Client: Which surface does this minibinder cover? The target is an OmpR/PhoB-type domain-containing protein from Pseudomonas.

Target sequence: MDTALSTRPEHWVFDFTARELRTTHICIHLTSTESLLIKTLMHSHSRICSKQQLILGIDKDIHRYSGLEMCLSRLQLKFKDAFGERLFRSVRNCGYCLVQDLQTPLPNGKALGRLHRHQGAGSSPVSQV

Starting binder: PTITDDDIPDIFDKYDDRVLDAYKELRERYRRENGLDDNDDDDEIDELFSDEFKRLIREIASS

The two are predicted to dock like this:
Amino acid sequence: MDTALSTRPEHWVFDFTARELRTTHICIHLTSTESLLIKTLMHSHSRICSKQQLILGIDKDIHRYSGLEMCLSRLQLKFKDAFGERLFRSVRNCGYCLVQDLQTPLPNGKALGRLHRHQGAGSSPVSQV
Amino acid sequence: PTITDDDIPDIFDKYDDRVLDAYKELRERYRRENGLDDNDDDDEIDELFSDEFKRLIREIASS
């Protein structure tokens, strides 16, 4: 019995450069502000962002900008329409946090060379030290 | 008991059907009034109807 197939995929990939959120089957496009909101939520050290942190993260004035709640609502609707799931939720008295596991894409495959610091004794003290 | 703007996304999340219907109606109206379609950037309209949307959400939460 299964149910879960439709609940959520195991991986959502957030591609900030392309402004996309996608799985293997579905890709949604994000506005500039929506992409910055997700990026800001992903960078939270406690996984929770306050309203002020989110407004700053989307490059707006915390004393002037009044559109955050609308943008959060729009983003949530877009995610639910595409994937049937919630992207984030409110945390009482703290702010907002993601409730899905988002990953960033790997570089175009062969960028493992940058990870070769590991190999290069040159930049990798780990090799023998 | 005063509901603030900080509560709005949580309320939006709890009252999905009614709030989503109201949001969609407001969004569609404001996009038409500003000459936008689904391919245009929604970011501009967030502030344009924020007061009306927030008032609606607070009314729903107070009922």

Consultant: It covers the target helix bearing M70, S73, R74 and L77, reaching T31 and T33 on one side and S90 and Y96 on the other. All structures and outcomes here are computed estimates, and none has been measured.

Client: With the starting design as the baseline, what does the replacement E47F do?

Consultant: Predicted affinity falls. In binder helix 3, E47 rests against target Y65 and hydrogen-bonds to the S66 backbone. Phenylalanine keeps the Y65 contact but cannot make that bond, which probably contributes to the loss.

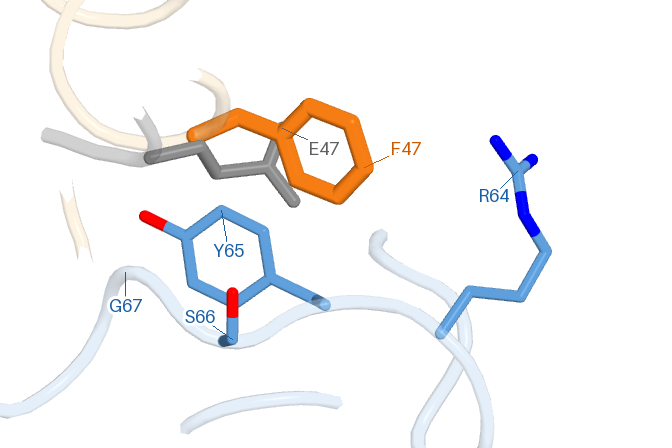
E47F near target Y65 and S66, with the old side chain gray, the new one orange and target residues blue. The close-ups each come from a single predicted structure, whose polar contacts are dashed; the discussion ignores those that don't recur across predictions.

Client: What about D6E/D41S?

Consultant: The pair is predicted to be neutral, so the baseline stays. Position 6 in helix 1 has no consistent partner either way, and loop residue 41 gives up only a glancing contact with target T31.

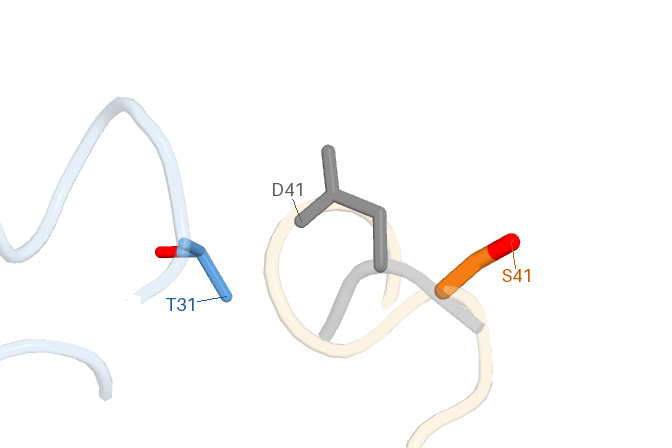
D41S beside target T31.

Client: And D46E, in helix 3?

Consultant: The calculation disfavors it. Aspartate nestles against target G67, M70 and C71 while forming a salt bridge with R74. Glutamate keeps the bridge but leaves G67 and C71, suggesting that the right charge also needs the right length.

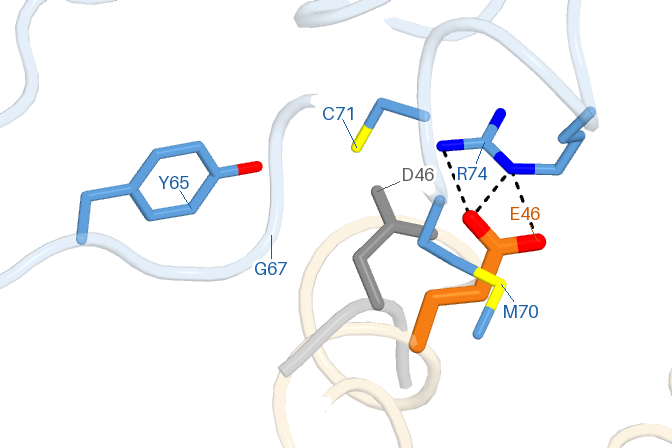
D46E with target G67, M70, C71 and R74.

Client: How does P9H/F53V fare?

Consultant: It is predicted to be strongly deleterious. In the baseline, P9 in helix 1 meets target Y96, and F53 in helix 3 covers target M70 and S73. The variant has no reliably placed complex, and either replacement could be responsible.

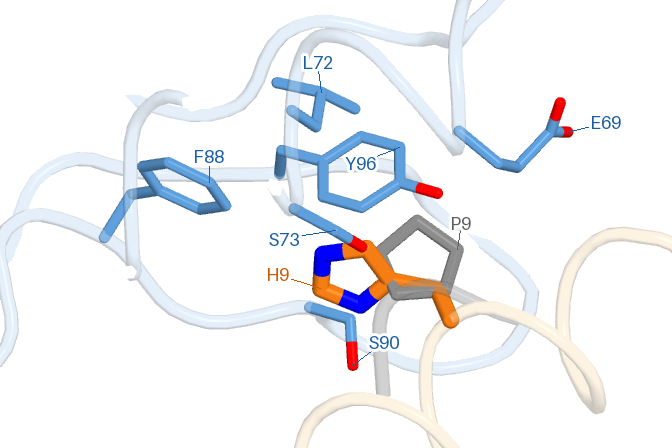
P9H with target residues including F88, S90 and Y96.

Client: What happens with D46Y?

Consultant: Predicted affinity falls sharply, and the binder's position becomes uncertain. Tyrosine cannot form the salt bridge to target R74 and is probably too bulky for the space beside G67 and C71.

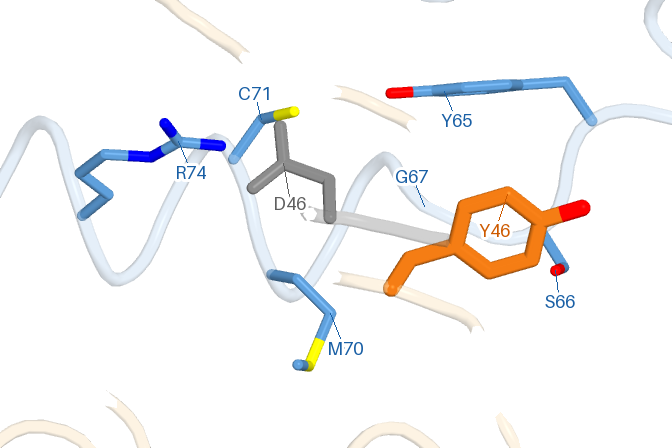
D46Y among target G67, M70, C71 and R74.

Client: And D43N/D46Y together?

Consultant: This is strongly disfavored too, with no dependable binding arrangement. D43 in helix 3 normally hydrogen-bonds to target T31 and T33 and pairs with R74, so two charged partners of that arginine disappear. D46Y alone already does severe predicted damage, leaving the effect of D43N unknown.

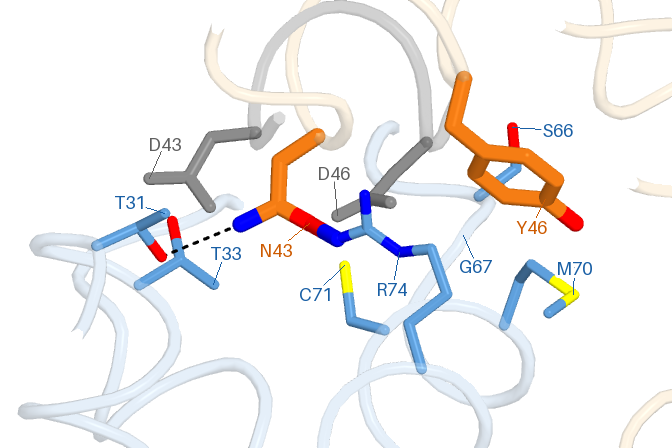
D43N/D46Y near target T31, T33, M70 and R74.

Client: What does D16E/R27L do in helix 2?

Consultant: It is predicted to be beneficial and becomes the baseline. D16 pairs only with target K80, whereas the longer glutamate also bridges to R86 and hydrogen-bonds to Q76. Position 27 has no lasting target contact before or after. Extra reach at 16 is a plausible explanation, though this trial cannot separate the two replacements.

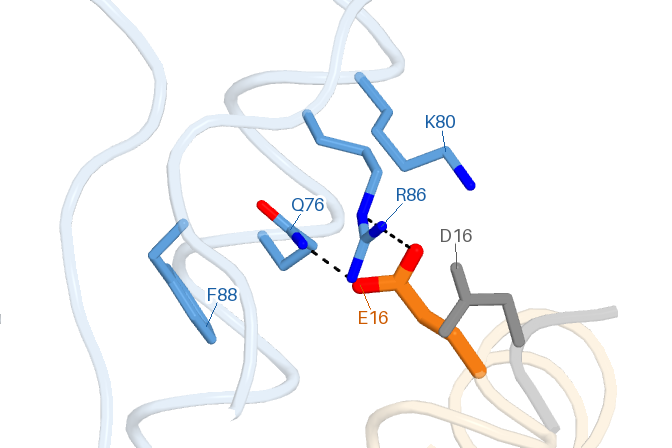
D16E near target Q76, K80 and R86, with the old binder laid onto the new pose.

Client: How about D10Q/L20K?

Consultant: Predicted affinity drops, so neither is kept. In helix 1, glutamine still touches target R92 but loses the aspartate's salt bridge. In helix 2, lysine trades leucine's contacts with target S73 and Q76 for L77 and a salt bridge to D81. Binder E16 also loses its bond to Q76. The new charge pair apparently does not repay these losses.

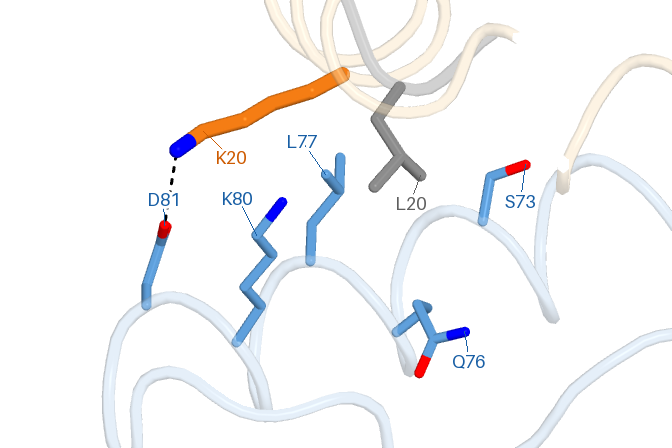
L20K with target S73, Q76, L77 and D81.

Client: What about D42E, in the loop before helix 3?

Consultant: The calculation finds it neutral, and the baseline holds. Both acids pair with target R74. Glutamate adds a salt bridge to target K78 but approaches the negatively charged E34, so attraction and repulsion may cancel.

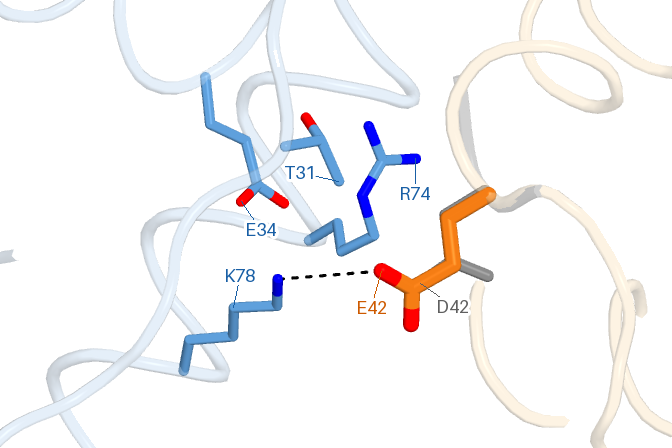
D42E near target E34, R74 and K78.

Client: And the combination D42E/D46E?

Consultant: That is predicted to be deleterious. Both glutamates pair with target R74, but E42 approaches target E34 without bridging to K78, and E46 again abandons G67 and C71. The single replacements point to position 46 as the likelier cause.

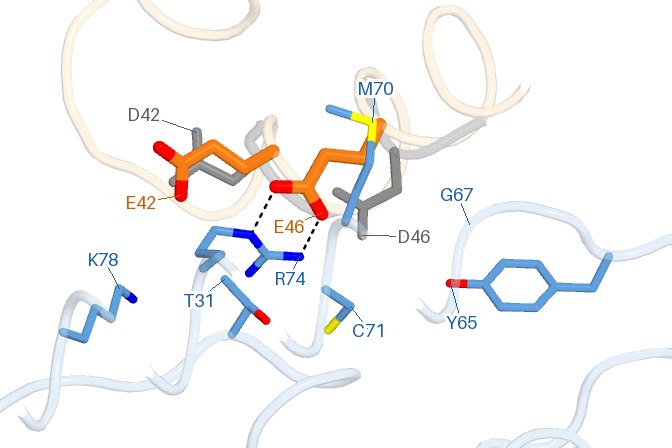
D42E/D46E around target G67, C71, R74 and K78.

Client: What comes of Y23F/D43E?

Consultant: Predicted affinity rises, and both join the baseline. In helix 2, phenylalanine retains tyrosine's contacts with target M70, S73, R74 and L77, so the hydroxyl seems dispensable. E43 keeps hydrogen bonds to target T33 but loses several other contacts, including the R74 salt bridge. The contacts do not explain the gain or assign it to either replacement.

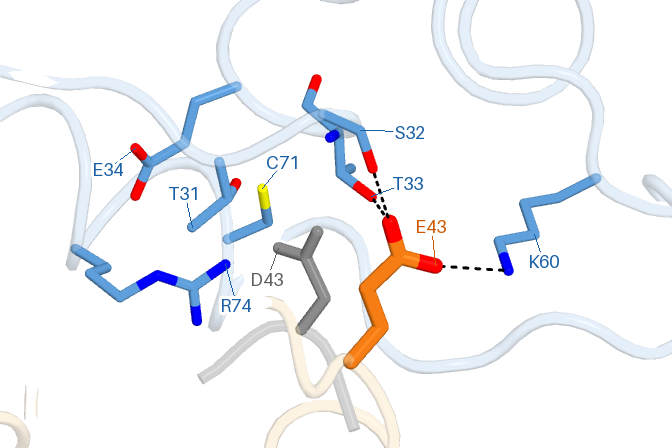
D43E with target T31, S32, T33 and R74.

Client: How does F23K/E47I compare?

Consultant: The calculation strongly disfavors it. K23 gains a hydrogen bond to target S73 but loses L77, while I47 still touches target Y65. Binder E43 also loses its bonds to T33. Putting a positive charge beside target R74 in place of an aromatic ring may be costly, although E47I could share the blame.

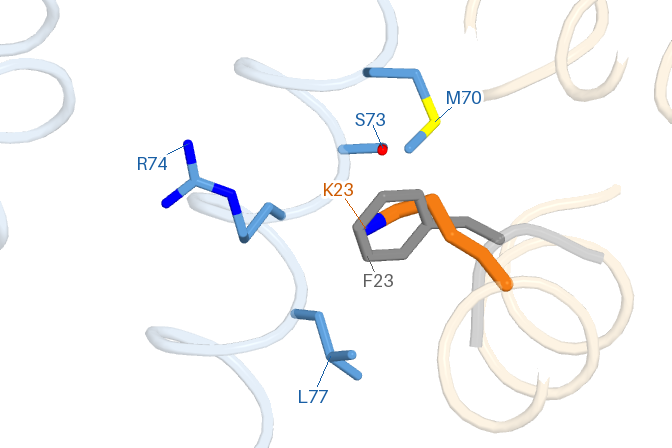
F23K against target M70, S73, R74 and L77.

Client: What about D10S?

Consultant: Predicted affinity is essentially unchanged, so D10 stays. In this baseline the aspartate only grazes target R92, and serine merely brushes S90 and R92. There seems to be little to lose.

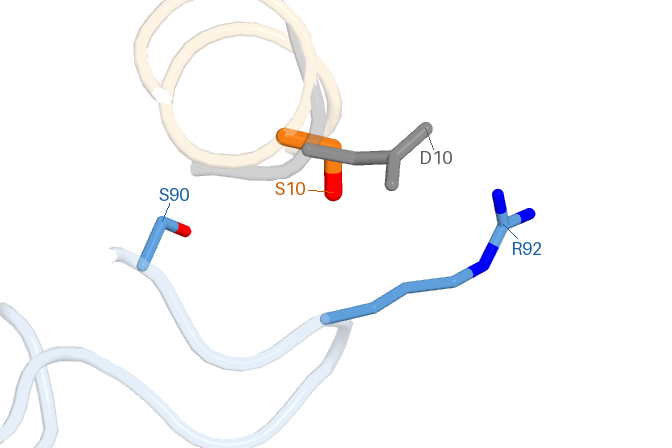
D10S near target S90 and R92.

Client: And P9V?

Consultant: It is favored by the calculation and enters the baseline. Proline touches target Y96 and makes a backbone hydrogen bond to S90. Valine loses that bond but fits against both residues. Binder F12 also regains target F88, and binder E43 pairs with R74. A small, branched hydrophobic side chain may seat helix 1 better.

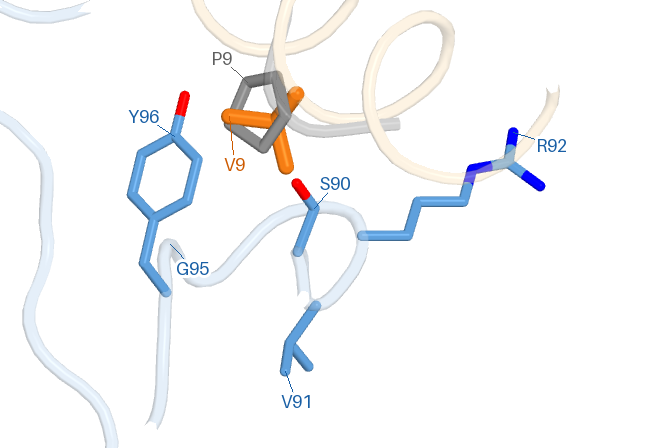
P9V beside target S90 and Y96.

Client: What does F53H do?

Consultant: Predicted affinity falls steeply, so F53 remains. Phenylalanine lies against target E69, M70 and S73. Histidine keeps the first two and hydrogen-bonds to S73, but the contacts of binder F12 with target F88 and binder E43 with target R74 vanish. A smaller, more polar ring probably covers the methionine less well.

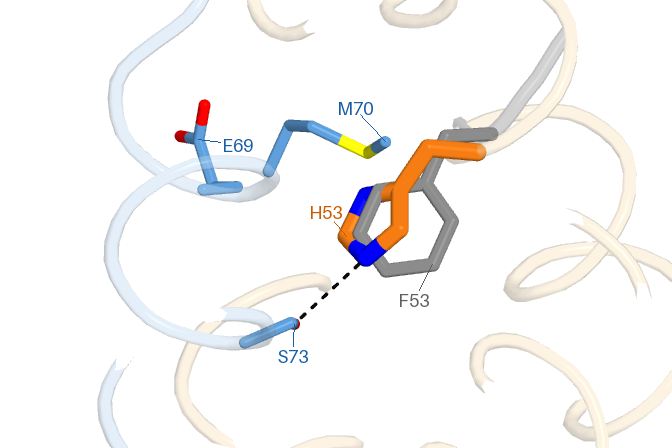
F53H with target E69, M70 and S73.

Client: How about D42W?

Consultant: It is predicted to be highly deleterious and is not kept. Aspartate has only slight contact with target R74 here. Tryptophan presses against that arginine, while binder E43 loses its salt bridge to it. Since glutamate is tolerated at 42, bulk or lost negative charge may be the problem.

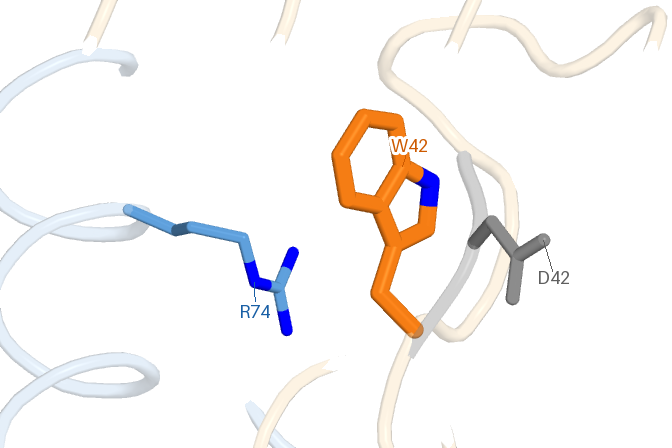
D42W beside target R74.

Client: And D51E?

Consultant: The prediction is neutral, leaving the baseline as it is. This helix 3 position has no persistent target contact with either acid. A new hydrogen bond from binder D5 to target Q52 brings no evident benefit.

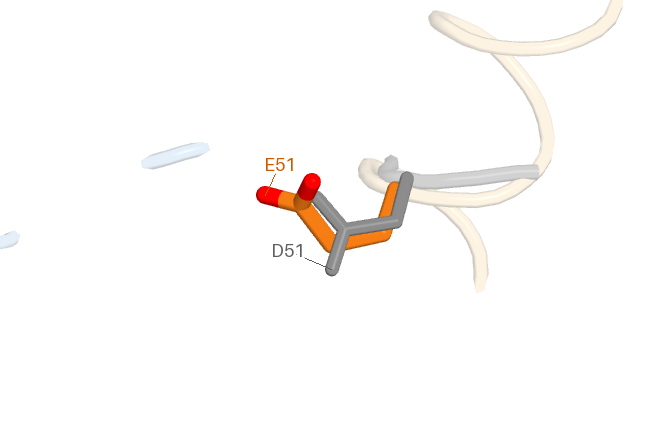
D51E, with no target residue close enough to be drawn.

Client: Which design is best overall?

Consultant: The one carrying P9V/D16E/Y23F/R27L/D43E. Its predicted binding is far better than the starting design's, and its interface is modelled with confidence.

Final binder: PTITDDDIVDIFDKYEDRVLDAFKELLERYRRENGLDDNDDDEEIDELFSDEFKRLIREIASS

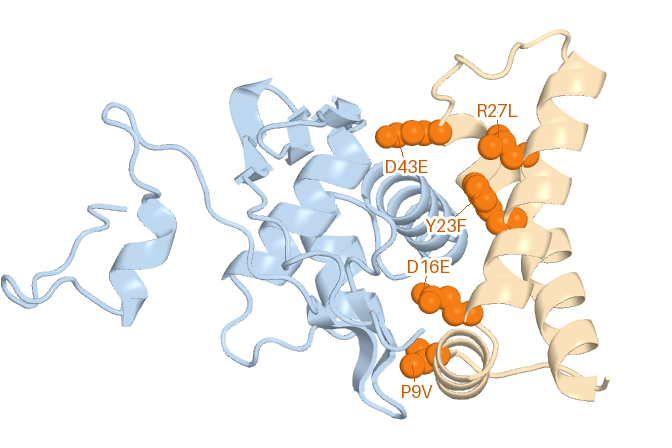
The final complex, with the target pale blue, the binder pale orange and side chains that differ from the start as orange spheres.

Client: So what does this target want from a binder?

Consultant: The predictions favor a hydrophobic center flanked by acids. Binder F23 and F53 cover the region around target M70 and S73, with L20 alongside and V9 against target S90 and Y96. Binder position 46 suits a short aspartate that pairs with target R74 while fitting beside G67 and C71. Binder E16 reaches target Q76, K80 and R86, and binder E43 reaches target T31, T33 and R74, though E16, E43 and F23 are each favored only as part of a pair.

On the binder, the predictions argue against glutamate or tyrosine at 46, tryptophan at 42, phenylalanine at 47 and histidine at 53. Lysine at 20 or 23 is also suspect, on evidence from paired trials. An added salt bridge or hydrogen bond is not expected to help if it disturbs the fit around it.